Minibinder design against a bacterial 8-oxo-dGTP diphosphatase

A phenylalanine on the last helix of a bacterial 8-oxo-dGTP diphosphatase marked the target site, a hydrophobic patch bordered by arginines and acidic residues. A 94-residue minibinder was mutated against it, each candidate being built from and compared with the template, the best design so far. All structures and effects on binding were computed from a model's assessment of the interface, and none was measured.

Target: MKQIQVAAGIIEENNKVLICQRHQAGEMPLKWEFPGGKIEPKETGPECLQRELWEELSIQASVGRLVSHTRHVYERHGSVAIEVHLFFYQIENYIGEMENNVFEQIRWVSRRELIRYDFLEADLDVVGMLFNGHI

Starting binder: QKALDDSKLSDDTLTLIFDYVMELRKVAKENGVDPDKLQREFTSALRSADLTPADFSDFVSRLADRYKGINEDVFQHFKKFQSDLSDLFKKENQ

Co-folded model of the target and the binder:
């Protein structure tokens, strides 16, 4: 089974969490997720997240503690299954004016509002932790 | 920008709904029902800021009826949820 590592950021400001909608063109279109991306060779999760948040949102982020590590298996017809390890980090702060460079849309929502959004299945454990106040 | 600050559903009700939807996804998968489609029904219903307990109960009843006579396990799971909601709403009206 092929393994992929992903870093994602939990950005909270004024009691709201940033959530991002995947583009209409692409895999799992219009699903909601937390911003981040695939960890490249020779970079750490925090380094990946700093790079991805700059690319996706034009911010320079200070990456904090790891708040969750989850695993999700994607099975494809006639293809090797892919195991994705998702590493969720709290973002302590950031510099810059946030811009949406890649997503269909981005939104700031309260933790209780998360129940209203159609998240990727792989993100649902973290969504639950945020919703219930466990992290 | 819409917020859930003035939701007519209590925090306890929102927690019950969230836990139910997670379990519903498991039941749906086991019975060949699209779990993403079912979750989307709930997320769509919950977008209304004025959603009352009665409105939500009606939504759940209509969604459950879709499976009556078609997928008994999914239907019975909805019946359980309806009972739990009813008990919670009665308790909250005391």
């Amino acid at each position: 089974m092929k393994q992929i590592q992903v870093a994602a950021g939990i950005i909270e400001e004024n009691n709201k969490v940033l959530i991002c909608q995947r583009h209409q063109a692409g895999e799992m279109p219009l699903k909601w997720e937390f911003p981040g991306g695939k960890i490249e060779p020779k970079e750490t999760g925090p380094e990946c997240l700093q790079r991805e948040l700059w690319e996706e949102l034009s911010i320079q982020a200070s990456v904090g503690r790891l708040v969750s590590h989850t695993r999700h298996v994607y099975e494809r017809h006639g293809s090797v299954a892919i195991e994705v390890h998702l590493f969720f980090y709290q973002i302590e702060n950031y510099i810059g004016e946030m811009e949406n460079n890649v997503f269909e849309q981005i939104r700031w929502v309260s933790r209780r509002e998360l129940i209203r959004y159609d998240f990727l299945e792989a993100d649902l454990d973290v969504v639950g932790m945020l919703f219930n106040g466990h992290i | 920008q819409k917020a859930l600050d003035d939701s007519k559903l209590s925090d306890d009700t929102l927690t019950l709904i969230f836990d139910y939807v997670m379990e519903l996804r498991k039941v749906a998968k086991e019975n060949g029902v699209d779990p993403d489609k079912l979750q989307r029904e709930f997320t769509s219903a919950l977008r209304s800021a004025d959603l009352t307990p009665a409105d939500f109960s009606d939504f759940v009843s209509r969604l459950a009826d879709r499976y009556k006579g078609i997928n008994e396990d999914v239907f019975q799971h909805f019946k359980k949820f309806q009972s739990d909601l009813s008990d919670l709403f009665k308790k909250e009206n005391q």

Lys31 and all residues numbered above 100 belong to the target; the rest, and all mutations, belong to the binder. At the start, binder helix 1 ran from Arg112 across the patch (Ile115, Leu124, Val127, Gly128, Phe131) to Glu121, while helix 2 met Lys31 and the stretch from Ile115 to Asp118.

The first candidate combined L14M, R25T and R40Q. Leu14 had grazed Arg112, Ile115 and Phe131. Arg25 had lain against Leu124 and formed a salt bridge with Glu121, and Arg40 had paired with Asp118 near the like-charged Lys31. Predicted binding was far weaker, with no reliable placement of the binder. Threonine lacks arginine's reach and charge, a plausible cost, though the mutations were not separated.

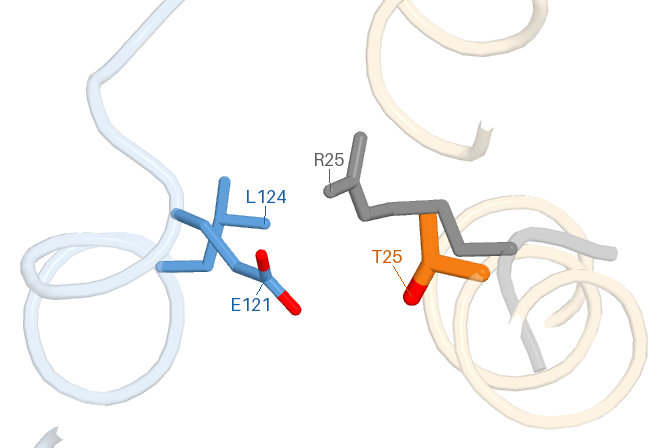
R25T beside Glu121 and Leu124, with the old side chain gray, the new one orange and target residues blue. Throughout, dashed lines are the polar contacts of just the one model drawn; the description keeps to bonds found in a majority of the models.

L4R and D11W came next. Leu4, in the opening loop, had rested on Glu113 and Arg116, and Asp11 had held Arg112 by a salt bridge and a backbone hydrogen bond. This was a poorer predicted binder. Arg4 only brushed Glu113, Trp11 lay against Arg112, and Thr15 lost its hydrogen bond to that arginine. Leu14 gained packing on Phe131, which probably could not repay the lost polar contacts.

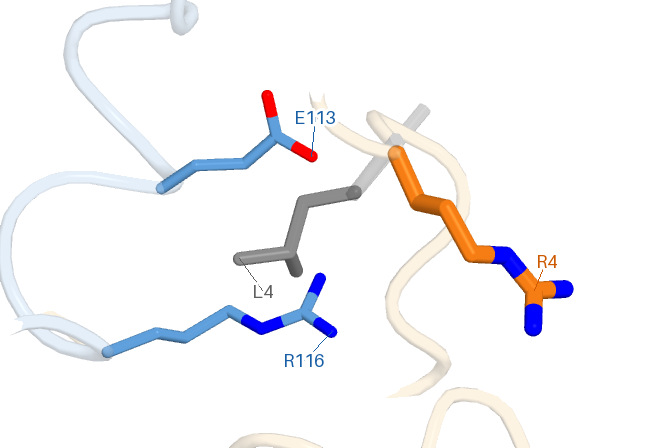
L4R near Glu113 and Arg116, with the old binder laid onto the new pose.

L14K, F18H and D36Y altered the leucine at the patch's edge, the phenylalanine covering Ile115, Val127, Gly128 and Phe131, and the aspartate paired with Lys31. The candidate was a much poorer predicted binder and could not be docked with confidence. Polar side chains on a hydrophobic surface and a lost salt bridge could each have contributed.

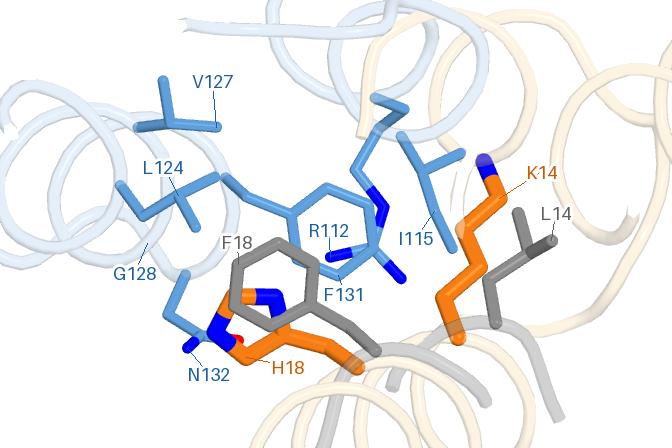
F18H and L14K near Arg112, Ile115, Val127 and Phe131, with the variant laid onto the earlier pose.

I17M and L46I changed residues that packed on Ile115, the latter also making a backbone hydrogen bond to Arg116, while K29L removed a salt bridge to Glu121. Predicted binding was much weaker, and the complex was uncertain. Both Ile115 partners stayed hydrophobic, suggesting that either their shape or the charge of Lys29 mattered.

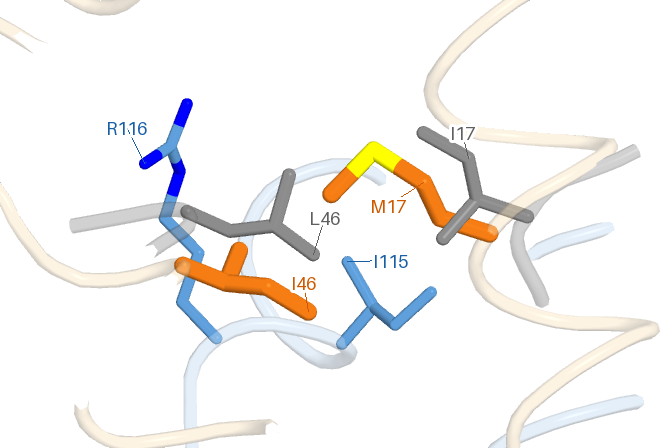
L46I and I17M beside Ile115 and Arg116.

L4I alone replaced the loop leucine that lay on Glu113 and Arg116 and made a backbone hydrogen bond to Glu113. Predicted binding was essentially unchanged, and the template stayed. Ile4 kept only a faint contact with Glu113, so the leucine's contacts apparently contributed little.

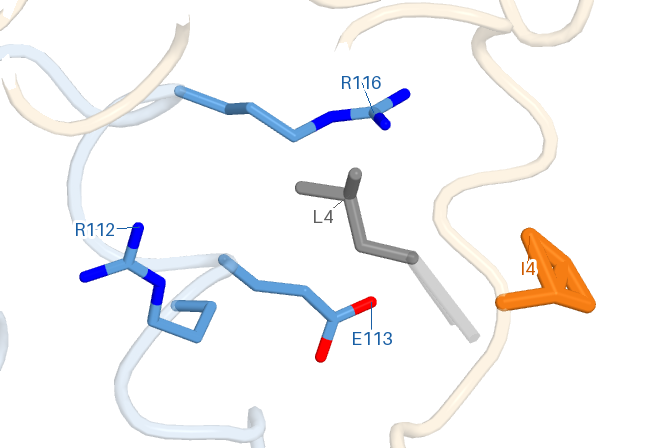
L4I near Arg112, Glu113 and Arg116.

Q1K and A49V changed loop residues that had skimmed Arg107 and Arg116, respectively, and F18Y added a hydroxyl to the ring on the patch. The result was a far poorer predicted binder. Tyr18 hydrogen-bonded to the Gly128 backbone and kept Ile115 and Phe131 but lost Val127, while Ser7 gained a hydrogen bond to Arg116. With the loop positions making little contact, the likeliest cause was a polar group in a hydrophobic spot, though it was not tested alone.

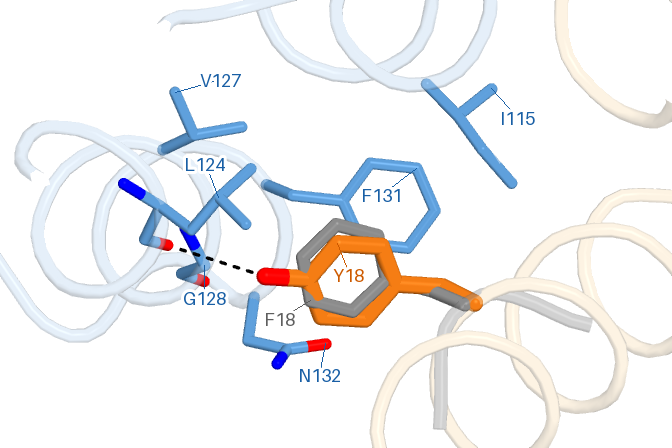
F18Y among Ile115, Val127, Gly128 and Phe131.

Another candidate carried L4A, K29I and L46E, replacing the leucine on Glu113 and Arg116, the lysine paired with Glu121 and the leucine on Ile115. Predicted binding was far weaker, and no dependable binding mode emerged. Burying a carboxylate against Ile115 would be costly, and the lost salt bridge may have added to that.

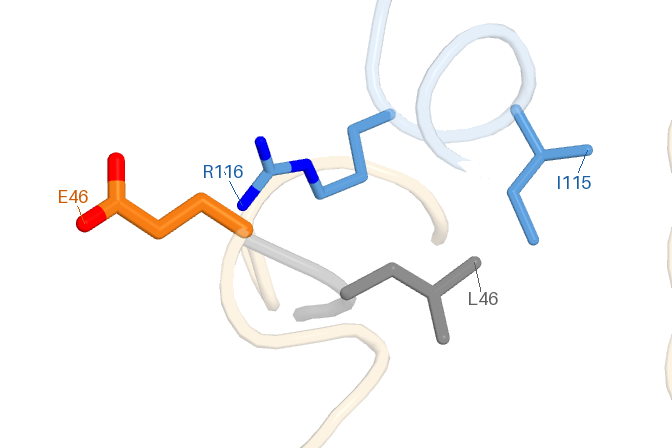
L46E next to Ile115 and Arg116.

I17V shortened a partner of Ile115, and T43Y enlarged the helix 2 threonine that sat against Arg116 and Tyr117. This was a much poorer predicted binder whose position remained unresolved. Tyrosine may have been too bulky where the helix approached the target, or valine may have left a gap.

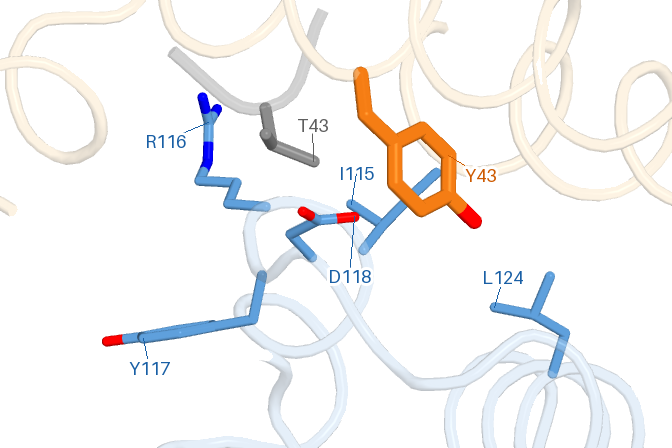
T43Y beside Arg116, Tyr117 and Asp118.

D11E lengthened the acid paired with Arg112, and K29Q neutralized the lysine paired with Glu121. Predicted binding was weaker. Glu11 preserved the salt bridge and backbone hydrogen bond, whereas Gln29 hardly reached Glu121. That pointed to the lost lysine charge, without excluding a cost from the longer acid.

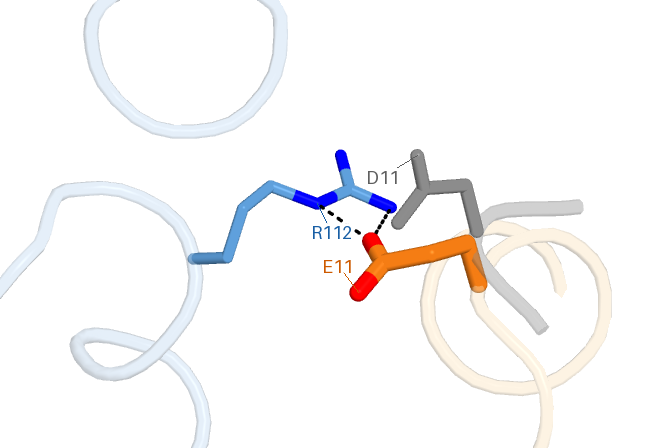
D11E beside Arg112.

T15D changed the helix 1 threonine that hydrogen-bonded to Arg112. The candidate was a better predicted binder and became the template. Asp15 joined Asp11 in a salt bridge to Arg112. Elsewhere, Gln39 gained hydrogen bonds to Asp118 and the Phe119 backbone, and Thr43 settled against Asp118, while Phe18 lost Val127. The benefit could have come from the charge pair, the reseating of helix 2, or both.

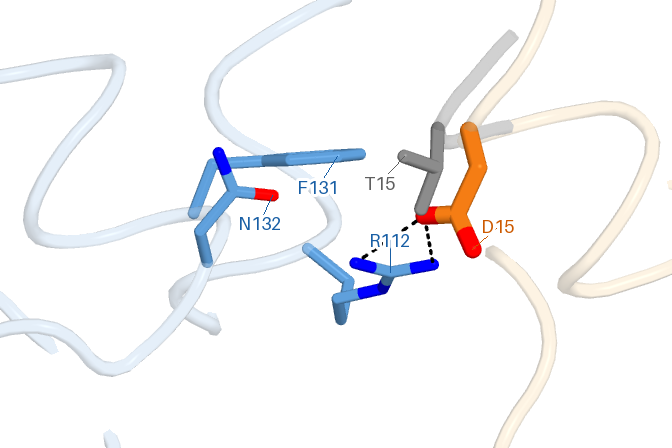
T15D with Arg112, Phe131 and Asn132.

R47D reversed the charge of a helix 2 arginine that now lay against Arg116 and Tyr117. Predicted binding was far weaker, with no trustworthy model of the complex. An acid near Arg116 might have seemed attractive, and the contacts did not explain this result. Aspartate's poor fit to helices was one possibility.

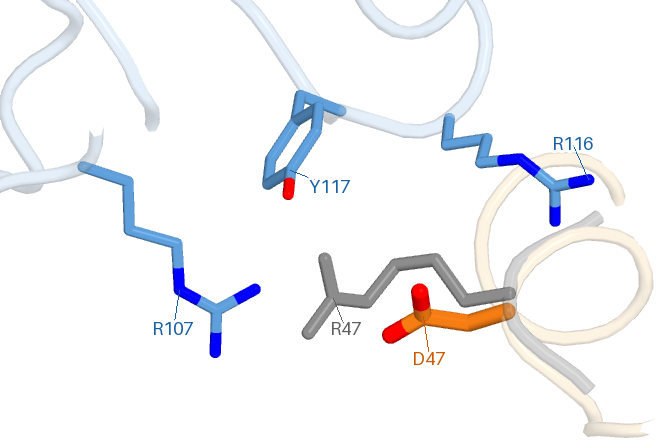
R47D near Arg107, Arg116 and Tyr117.

R47A shortened that same arginine, alongside R40Y, which replaced one that by now only grazed Asp118. Predicted binding was stronger, and both mutations entered the template. Tyr40 packed on Asp118, Ala47 scarcely met Arg116, and Phe18 lost Ile115. Arg47 was evidently dispensable here. The new ring contact, or less positive charge facing Lys31 and Arg116, may have supplied the gain.

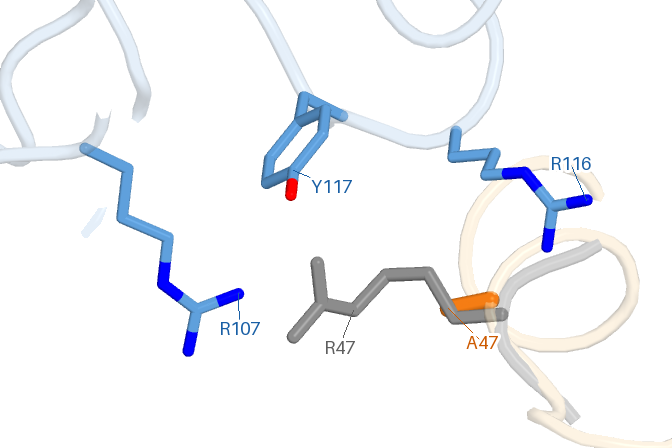
R47A near Arg107, Arg116 and Tyr117.

D5S altered a loop aspartate that hydrogen-bonded to Ser110. Predicted binding stayed about level, so the mutation was not kept. Ser5 merely brushed Glu113, and Phe18 regained Ile115. As at position 4, the loop contact seemed to count for little.

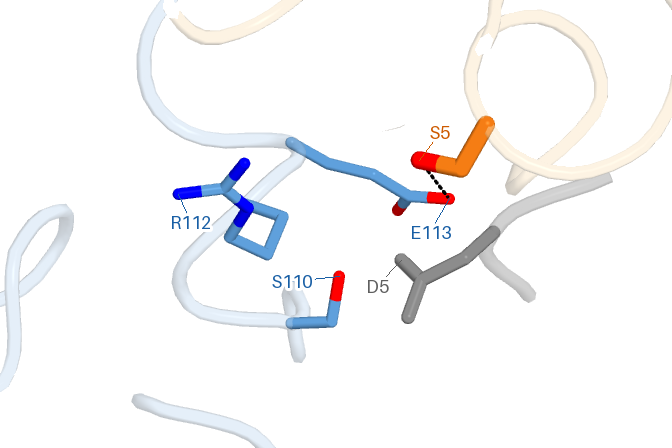
D5S near Ser110, Arg112 and Glu113.

D5N changed the same Ser110 partner, and D15W replaced an acid paired with Arg112. The candidate was a poorer predicted binder. The binder shifted as Trp15 settled on Gly128, Phe131 and Asn132. Phe18 gave up Phe131 and Asn132 for Ile115, and Asp11 lost its backbone hydrogen bond to Arg112. Since position 5 had tolerated serine, the likelier cause was the tryptophan competing with Phe18 for the patch.

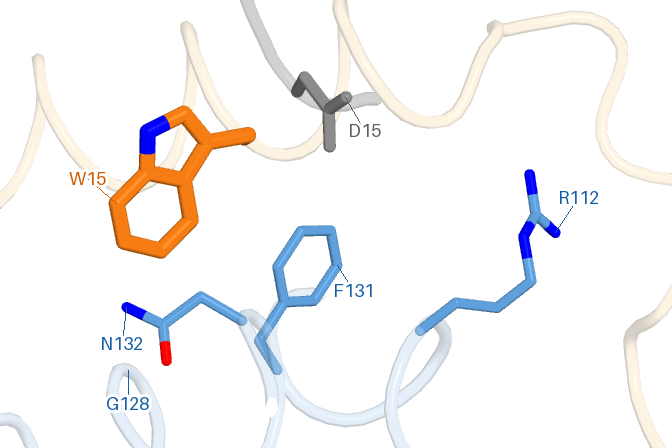
D15W with Arg112, Gly128, Phe131 and Asn132.

L14I moved the branch point of the leucine that lightly touched Arg112, Ile115 and Phe131. Predicted binding was weaker. Yet Ile14 packed on Arg112 and Phe131, Phe18 regained Ile115, and Leu4 made a backbone hydrogen bond to Glu113. The contacts did not account for the outcome, although branching next to the backbone may have strained helix 1.

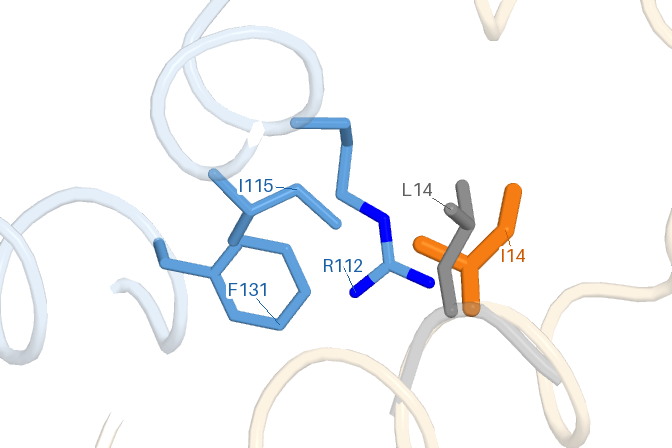
L14I among Arg112, Ile115 and Phe131.

F18W enlarged the ring then lying on Gly128, Phe131 and Asn132, and came with A49P and H77V, at positions without lasting target contact. This was a better predicted binder and became the template. Trp18 spanned Ile115, Val127, Gly128 and Phe131, Gln39 gained packing on Leu124, and Arg25 no longer sat close to Lys31. Fuller coverage of the patch was the likely reason, though Pro49 and Val77, still out of contact, could have acted through the fold.

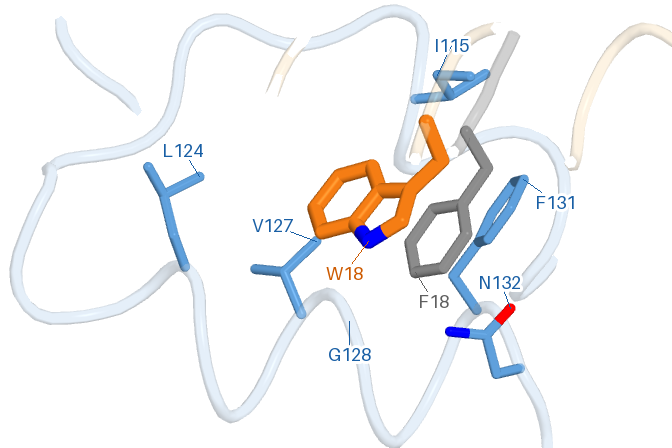
F18W among Ile115, Val127, Gly128 and Phe131.

D15T returned the Arg112-paired aspartate to threonine, together with E92L on helix 4, away from the interface. Predicted binding was about the same, and the template stood. Thr15 hydrogen-bonded to Arg112, and Leu4 packed on Glu113. The salt bridge may have mattered less with Trp18 present, unless Leu92 offset its loss.

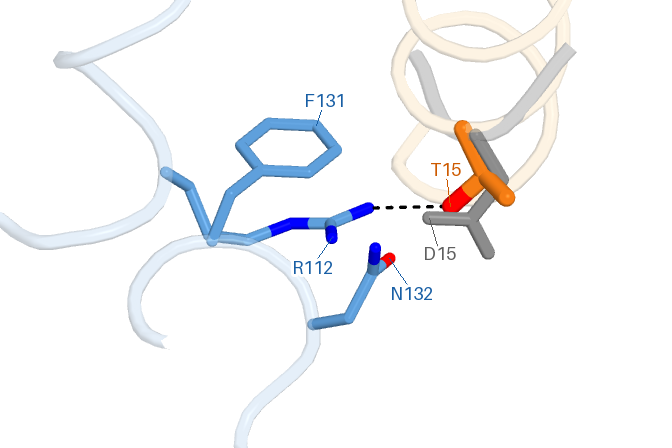
D15T with Arg112, Phe131 and Asn132.

D15E, W18F and A47I lengthened the acid on Arg112, shrank the ring on the patch and enlarged an alanine with no persistent contact. Predicted binding was far weaker. Glu15 lay on Phe131 without pairing with Arg112, Phe18 reached Leu124 but not Phe131, and Ile47 just touched Arg116. Leu9 gained a backbone hydrogen bond to Arg112 as Asp11 lost one. Like Trp15 earlier, the longer side chain may have intruded on the patch, though the smaller ring and Ile47 could share the blame.

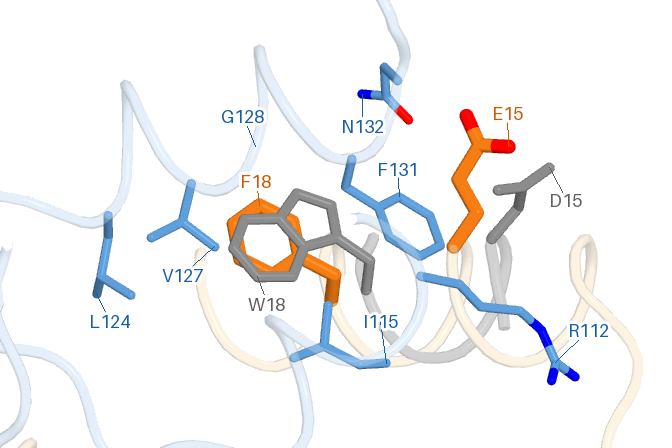
W18F and D15E near Arg112, Ile115, Leu124 and Phe131.

The best design overall carried T15D, F18W, R40Y, R47A, A49P and H77V. It was a far better predicted binder than the starting design, with a confidently modelled interface.

Final binder: QKALDDSKLSDDTLDLIWDYVMELRKVAKENGVDPDKLQYEFTSALASPDLTPADFSDFVSRLADRYKGINEDVFQVFKKFQSDLSDLFKKENQ

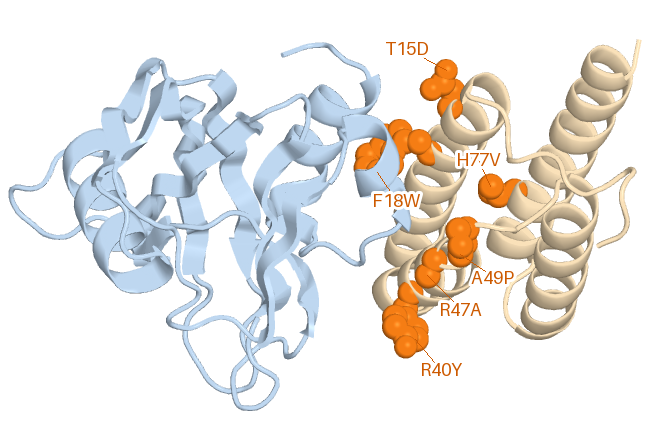
The final complex, with the target pale blue, the binder pale orange and side chains that differ from the start as orange spheres.

The predictions favored a large aromatic at binder position 18, preferably tryptophan, over Ile115, Val127, Gly128 and Phe131. Around it, Ile17 and Leu46 covered Ile115, Met22 covered Leu124, and position 14 did best as leucine. At the rim they favored complementary charges: Asp11 and a short polar residue at 15, aspartate or threonine, for Arg112; Arg25 and Lys29 for Glu121; and Asp36 for Lys31. Along Arg116 to Phe119, the preferred set was Gln39 for hydrogen bonds, Tyr40 for packing, and compact Thr43 and Ala47. Loop positions 4 and 5 showed some latitude.

The predictions most directly disfavored isoleucine at 14 and aspartate at 47. On evidence from combined mutations only, they also argued against polar groups at 14, 18 or 46, long or bulky side chains at 15 or 43, and removing the charges that faced Glu121.